Interviewer: The target is a histidine kinase from Flavobacteriia, possibly a single domain of it: MNWKSQIETAFDAHLALCKNLQAEHPHYNWVGFYWMDSEARMLELGAYVGASTDHTRIPYGKGICGQVAESGEVFVVPDVSAQDNYLACSIETQSEIVVPIYKDGELIGQLDIDSHTKDAFSPADQAKLEAVCRAVADAL

The starting minibinder is: SYIEHDGVKLTEEEAEKKFKESFAIFQYLKDKRIKNEGVTEKDLQLEKKMKTIALLLKVKLIFYEPQ

Computed backbone of the complex, before any changes:
């Protein structure tokens, strides 16, 4: 199934969601979506809030987001300075979580959150953000 | 507390009212599609707005639920 049209239609909803997550959580400093371009094996930046980024397209396997594109598993990074395969969005970023988004068993994208605080993403945060990603997929 | 959408802040009560209104709209559009009737651009814009509100409310509930 190609979800590109539904994702494009939902852009404003995803932006509003990013704004609300950032507003409710002071250490969610960058909140954004990346969507799979499986034919090109690239992640495409969707709606986001936070610092401007040059990482509008990310190859599978590159950085934390690219690793999740390949594994399909959540990746919680308590300290980005400990990662060899890390794409720096901002010098201020200390920790990151990337949560995959599945629709009908297909990996279609991810929610990416950067924090200026180390170890910002607890197991409780992960569980809630996984529920958010299920809600995002269900709304498509 | 409130939900922000398109630069407009809605209280939880206002958002719940719009969410209930959205169910009627979703059912109306579902029935229209089942009957193979034309869905207008206005219908689609309204559906999109109500889907946004519904999603934001669901996310808010996720973060208020105990673990």
């Amino acid at each position: 199934m190609n979800w590109k049209s539904q994702i494009e239609t939902a852009f404003d909803a995803h932006l509003a969601l990013c704004k609300n997550l950032q507003a409710e959580h002071p250490h969610y400093n960058w909140v954004g979506f990346y969507w799979m371009d499986s034919e090109a094996r690239m992640l495409e930046l969707g709606a986001y809030v936070g610092a401007s980024t040059d990482h509008t397209r990310i190859p599978y396997g590159k950085g934390i987001c690219g690793q999740v594109a390949e594994s399909g598993e959540v990746f919680v990074v308590p300290d980005v300075s400990a990662q060899d395969n890390y794409l720096a969005c901002s010098i201020e970023t200390q920790s990151e979580i990337v949560v995959p988004i599945y629709k009908d068993g297909e990996l279609i994208g991810q929610l990416d959150i950067d924090s200026h605080t180390k170890d910002a993403f607890s197991p409780a945060d992960q569980a809630k953000l996984e529920a958010v990603c299920r809600a995002v997929a269900d709304a498509l | 507390s409130y939900i922000e959408h398109d630069g407009v802040k809605l209280t939880e009560e206002e958002a719940e009212k719009k969410f209930k209104e959205s169910f009627a709209i979703f059912q109306y559009l579902k029935d229209k599609r089942i009957k193979n009737e034309g869905v207008t651009e206005k219908d689609l814009q309204l559906e999109k707005k109500m889907k946004t509100i519904a999603l934001l409310l669901k996310v808010k509930l996720i973060f208020y639920e105990p673990q």

All structures and binding effects here are computed predictions, with no experimental measurements behind them.

How does a binder mutant with L55F and E65G fare?

Designer: It is inferior by the score, so the starting design remains the template, the best design so far. Binder L55, in helix 2, rests against target L17, A135 and V136, while E65, in a loop, only grazes target K128. The mutant cannot be placed reliably, so its contacts are unknown. Phenylalanine may be too bulky here, but glycine could also loosen the loop.

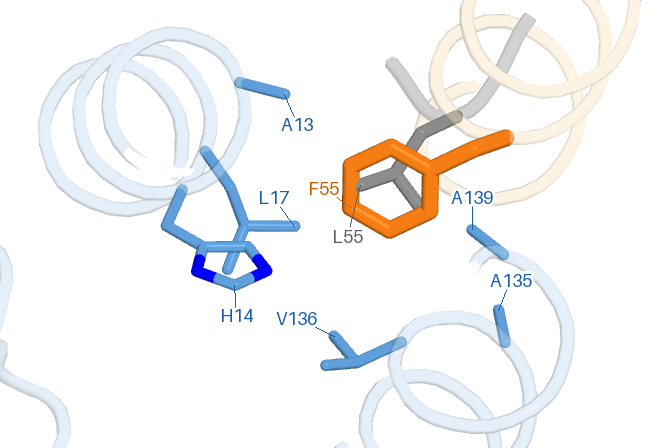
L55F is shown with the old side chain in gray, the new one in orange and target residues, including L17, A135 and V136, in blue. In every panel, a dashed line is a polar contact in that particular model; only those that persist from model to model count as bonds in the text.

Interviewer: What about E4N with D31E?

Designer: The predicted effect is negative. Binder E4, in strand 1, makes a backbone hydrogen bond to target N20, whereas N4 has no lasting contact. Position 31, in helix 1, holds no steady contact with either side chain, so suspicion falls on E4N.

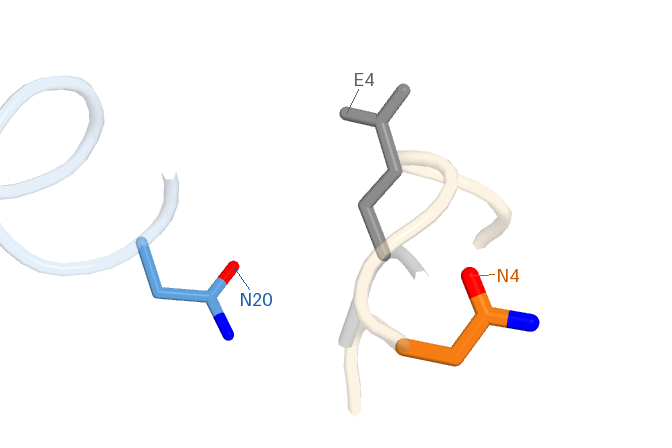
E4N is shown with target N20.

Interviewer: And K58N together with V59I?

Designer: That pair is predicted to be severely damaging. In binder helix 2, K58 lies against target A135, and V59 against target L17 and V132. No dependable arrangement emerges for the mutant. Asparagine lacks lysine's long carbon chain, and isoleucine adds bulk to what may be a snug site, so either could be responsible.

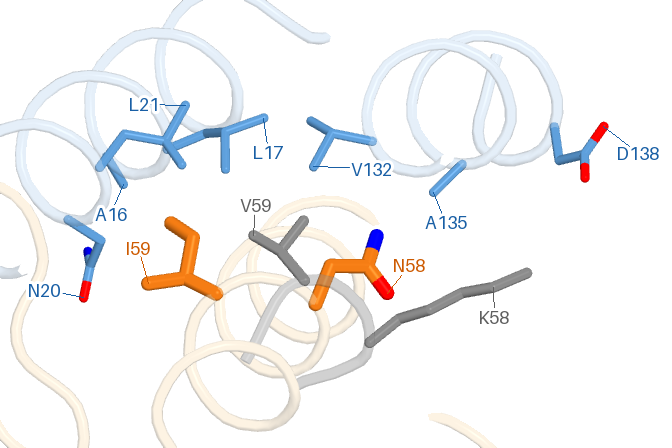
V59I and K58N are shown near target L17, V132 and A135, with the mutant laid onto the template's pose.

Interviewer: What happens with T52F and K60N?

Designer: The mutant is far inferior by the score. In helix 2, binder T52 sits against target A13, and K60 just brushes target E24. The new contacts are unresolved. A ring may not fit where threonine approaches the target helix, although K60N could contribute too.

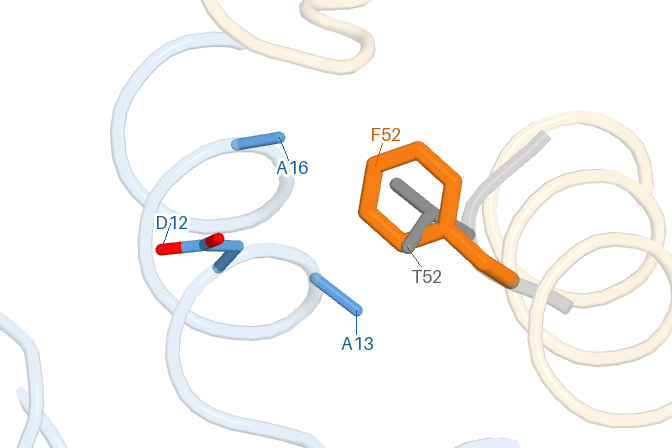
T52F is shown with target D12, A13 and A16.

Interviewer: How about I62D alone?

Designer: It is predicted to be strongly deleterious. Binder I62, in helix 2, nestles against target K128, A131 and V132, and the aspartate mutant has no trustworthy placement. Despite the nearby lysine, this patch probably needs a hydrophobic partner, since burying a charge against alanine and valine is costly.

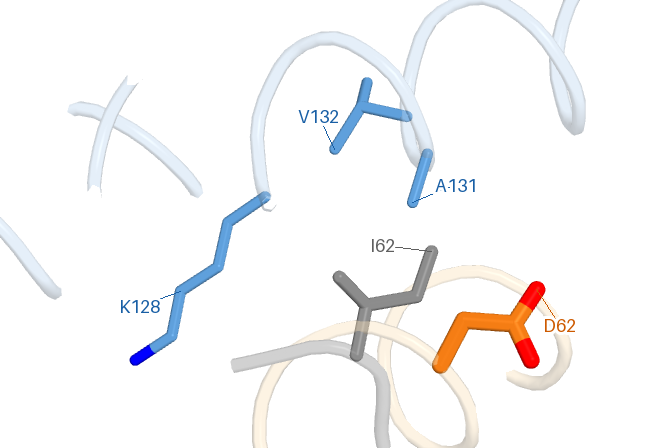
I62D is shown with target K128, A131 and V132.

Interviewer: What do T52I and F63Y do?

Designer: Their predicted effect is negative. Binder F63, in helix 2, fits among target L21, H25, K128, L129 and V132, while T52 meets target A13. How the mutant sits is uncertain. Tyrosine's hydroxyl may be unwelcome in that largely hydrophobic site, or isoleucine may crowd A13.

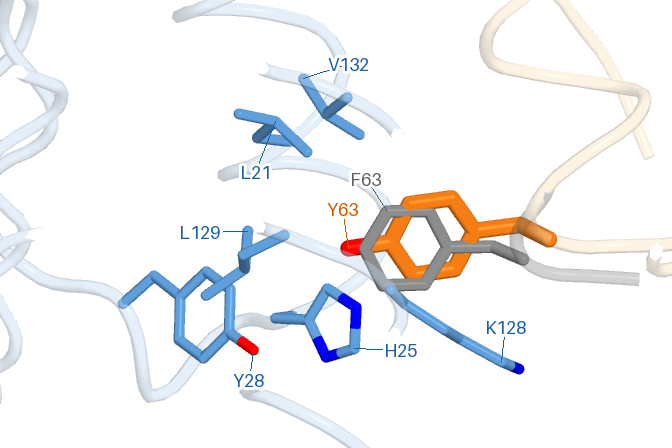
F63Y is shown among target L21, H25, Y28, K128, L129 and V132.

Interviewer: And E4N by itself?

Designer: By the score it is inferior to the template. The backbone hydrogen bond to target N20 disappears again, so D31E is not needed for a loss. Asparagine has the same backbone atoms as glutamate, which suggests an indirect effect, perhaps a shift of the binder strand.

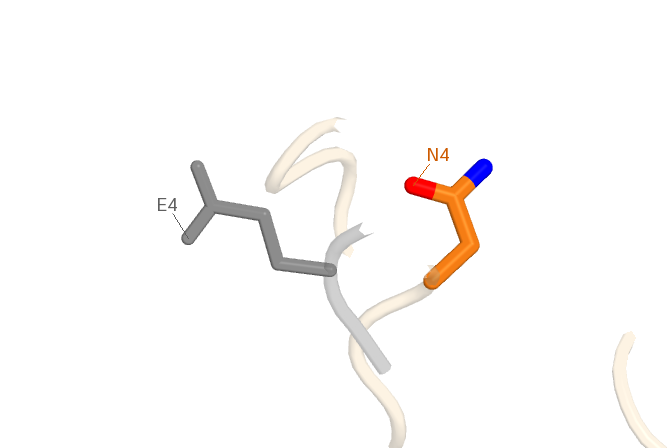
E4N is shown with the old binder laid onto the new pose and no target residue close enough to draw.

Interviewer: How does I62V compare?

Designer: It is predicted to be damaging. Valine remains hydrophobic but is one carbon smaller than the isoleucine that meets target K128, A131 and V132. It may fill that space less well, though the modelled complex is too uncertain to show this.

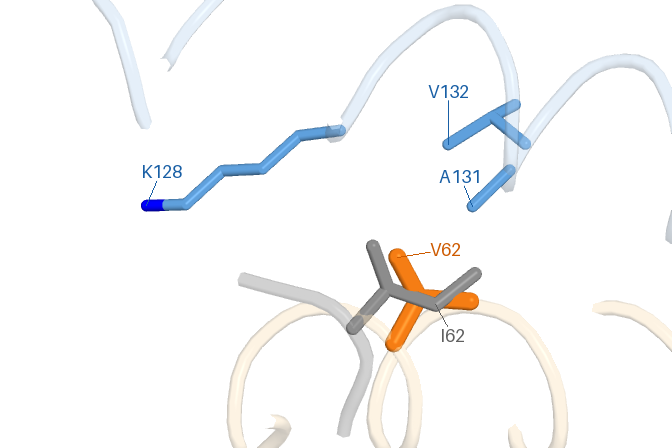
I62V is shown beside target K128, A131 and V132.

Interviewer: What comes of E4R with T52Y?

Designer: This mutant is inferior by the score. In the template, binder E4 hydrogen-bonds to target N20 and T52 touches target A13, but neither replacement can be located with confidence. Every larger residue tried at 52 accompanies a loss, which suggests limited room, although each comes with a second mutation.

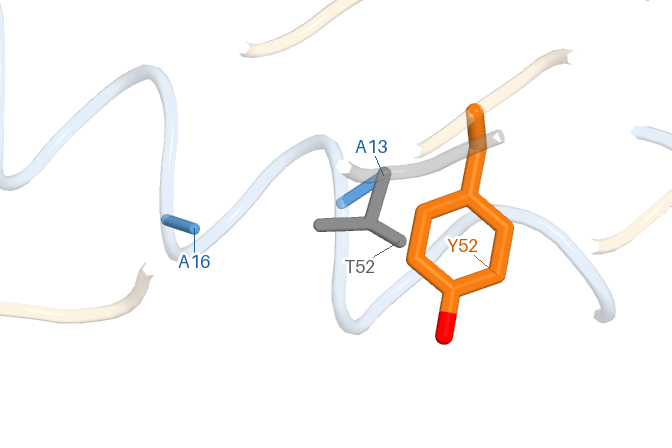
T52Y is shown with target A13 and A16.

Interviewer: What about H5I and K48S?

Designer: They are predicted to be tolerated, with no real gain, so the template stays. Binder H5, in strand 1, skims target A16, and K48, in helix 2, forms a salt bridge with target D12. Neither replacement keeps a steady contact. The salt bridge seems to contribute little, as is common when water competes for the charges.

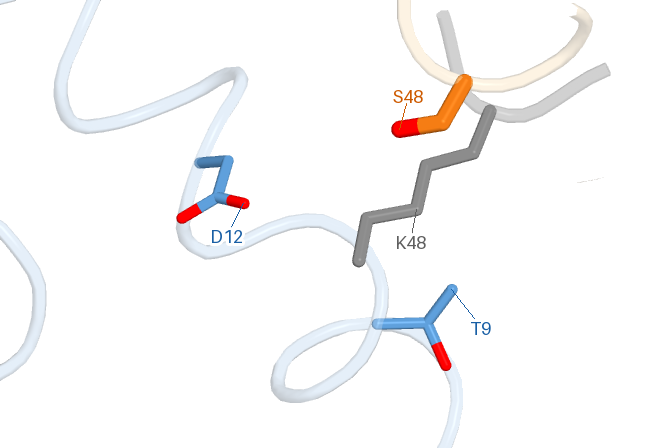
K48S is shown with target T9 and D12.

Interviewer: And Q67L?

Designer: It is predicted to be neutral and is not kept. At the binder's C-terminus, Q67 leans on target K128, and leucine reaches both K128 and A127. Extra packing from a potentially mobile chain end may count for little.

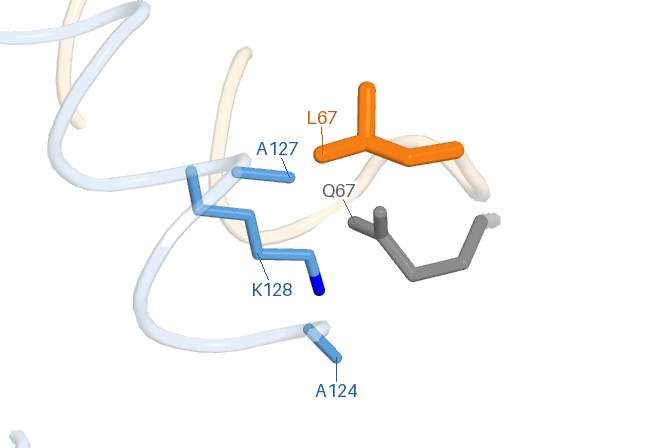
Q67L is shown with target A124, A127 and K128.

Interviewer: What does I62L do?

Designer: It is far superior by the score and becomes the template. Leucine keeps the contacts with target A131 and V132 and gives up the one with K128. Binder helix 1 also engages: F23 meets target D138 and F26 meets target A139, although K30 comes near the like charge of target K103. Meanwhile binder E4 loses its hydrogen bond to target N20, and binder L56 and K58 lose their packing on target L17 and A135, respectively. Leucine branches farther from the backbone than isoleucine or valine and favors helices more, which may let the binder settle differently while keeping this site hydrophobic.

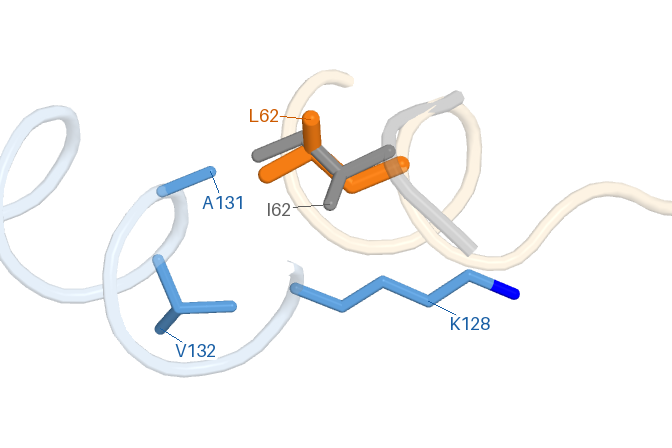
I62L is shown against target K128, A131 and V132.

Interviewer: How does Y2F fare on that template?

Designer: The predicted effect is negligible, and Y2 stays. Neither ring makes a lasting target contact from this binder loop, so the hydroxyl appears unimportant to the interface.

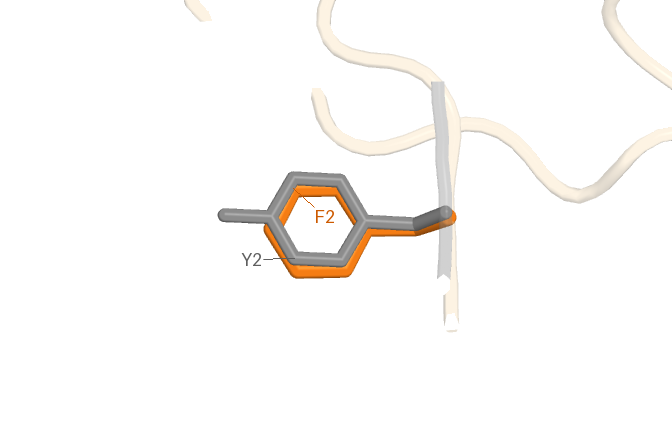
Y2F is shown with no target residue near enough to draw.

Interviewer: What about I34E?

Designer: It is predicted to be highly deleterious. Binder I34, in helix 1, has no steady target contact in this template, and the mutant's placement is unreliable, so contacts do not explain the result. A charge there might disturb the binder's own packing.

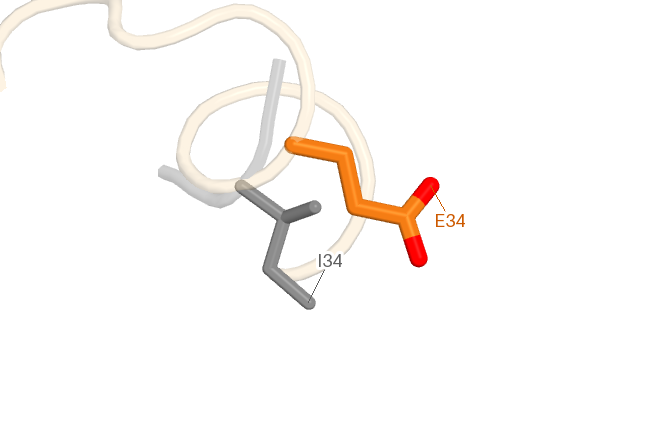
I34E is shown with the mutant laid onto the template's pose and no target residue close enough to draw.

Interviewer: And L62M with F63N?

Designer: The predicted effect is strongly negative. Methionine preserves leucine's contacts with target A131 and V132. Binder N63, however, only brushes target E24, H25 and K128, where phenylalanine packs among L21, H25, K128, L129 and V132. Binder K60 also loses its contact with target N20. Removing the ring is the likelier cause, though the mutations are not tested separately.

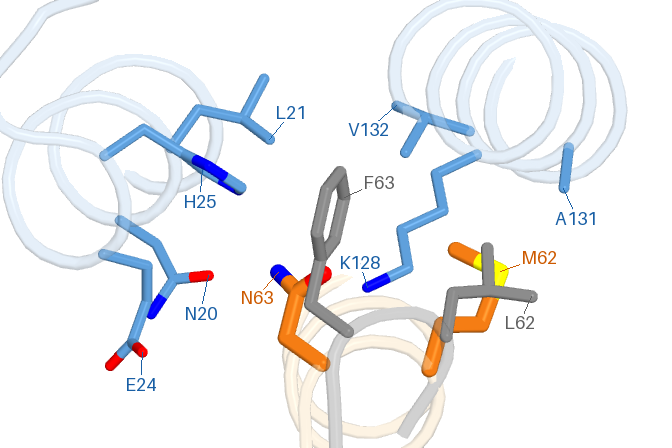
F63N and L62M are shown with target residues including L21, H25, K128, A131 and V132.

Interviewer: What happens with L46N and K51V?

Designer: By the score, the mutant is far inferior. Both positions are in binder helix 2, where L46 has no steady target contact and K51 hydrogen-bonds to target T9 and rests on A10. The mutant yields no credible bound arrangement. Asparagine and valine both favor helices less than the residues they replace, so the helix may suffer.

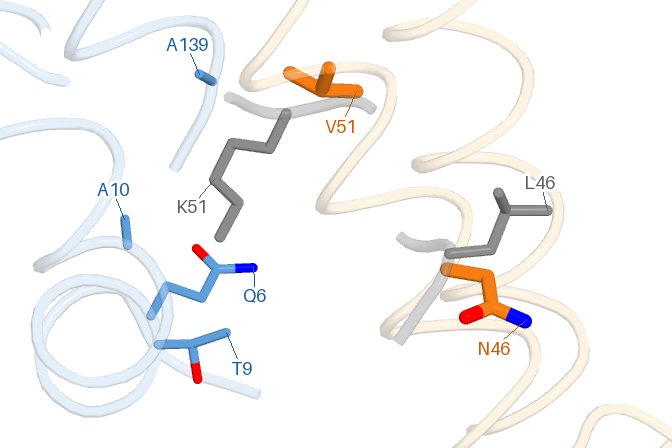
K51V and L46N are shown with target Q6, T9, A10 and A139.

Interviewer: How about D43E and K51T?

Designer: The pair is predicted to be advantageous, and both mutations enter the template. Binder T51 packs against target A13 in place of lysine's contacts with T9 and A10. Position 43, also in helix 2, has no lasting target contact before or after. Helix 1 gains packing, with binder F26 on target L140, R33 on target T9 and I34 on target Q6. Binder K30 leaves the like charge of target K103 but loses a hydrogen bond to the target's L140 backbone, and the salt bridge from binder K48 to target D12 goes too.

A shorter residue at 51 may let helix 1 approach, while glutamate may stabilize helix 2. Yet similarly sized valine accompanies a large loss when paired with L46N, so neither size nor K51T alone can take the credit.

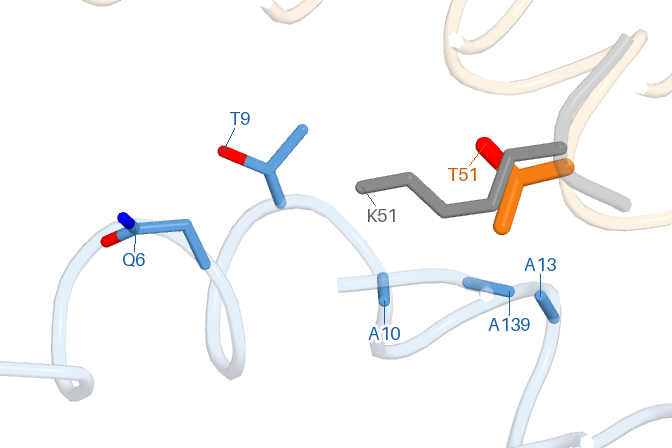
K51T is shown with target Q6, T9, A10, A13 and A139.

Interviewer: What does F23K do?

Designer: It is predicted to be very damaging. Binder F23, in helix 1, lies against target D138. Lysine could in principle pair with that aspartate, but the mutant has no reliable placement. The ring's broad surface probably matters more, for the interface or for the binder's fold.

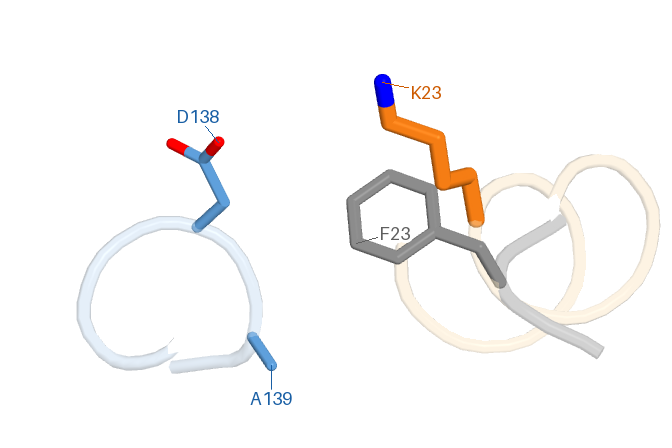
F23K is shown near target D138 and A139, with the mutant laid onto the template's pose.

Interviewer: And K58Q?

Designer: The predicted effect is sharply negative, so the template stands. In this template binder K58 again rests on target A135, while glutamine's contacts cannot be established. Lysine's long carbon chain, its charge or both may be needed, which also fits the loss in the mutant containing K58N.

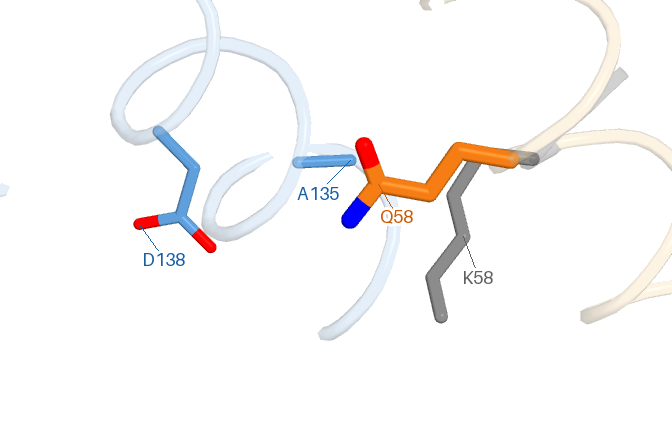
K58Q is shown with target A135 and D138.

Interviewer: Which design is best overall?

Designer: The one carrying D43E, K51T and I62L. It is far superior to the start by the score, and its interface is predicted with confidence. Its sequence is: SYIEHDGVKLTEEEAEKKFKESFAIFQYLKDKRIKNEGVTEKELQLEKKMTTIALLLKVKLLFYEPQ

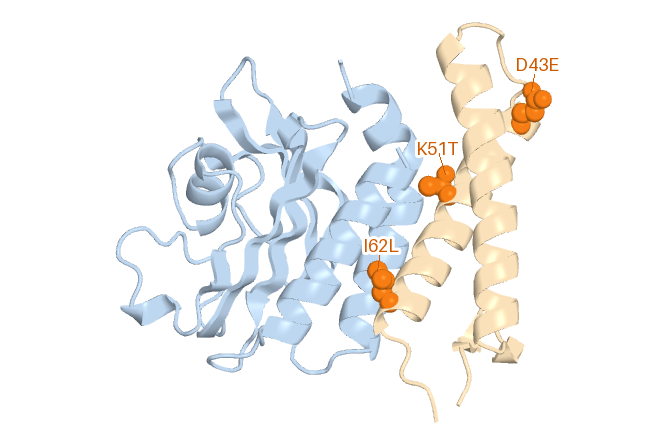
The final complex is shown with the target in pale blue, the binder in pale orange and side chains that differ from the start as orange spheres.

Interviewer: What does this target want from a binder?

Designer: The predictions favor a closely fitted hydrophobic face on binder helix 2. L55 covers target L17, A135, V136 and A139, L56 meets target A16 and N20, and V59 meets target L17 and V132. The clearest preference is for leucine at 62, against target A131 and V132. The predictions also favor lysine at 58 over target A135 and, on evidence from paired mutations, phenylalanine at 63 beside target L21, H25 and K128, plus threonines at 51 and 52 against target A13.

Binder helix 1 extends the interface, with F23 on target D138, F26 on target A139 and L140, K30 on target L140, R33 on target T9 and I34 on target Q6.

The predictions argue against the charges tried at binder positions 23, 34 and 62, against valine at 62 and against glutamine at 58. Less certainly, they disfavor extra bulk at 52, 55 and 59 and added polarity at 63. The salt bridge to target D12 appears dispensable, so what they chiefly favor is nonpolar side chains shaped to fit the target's helices.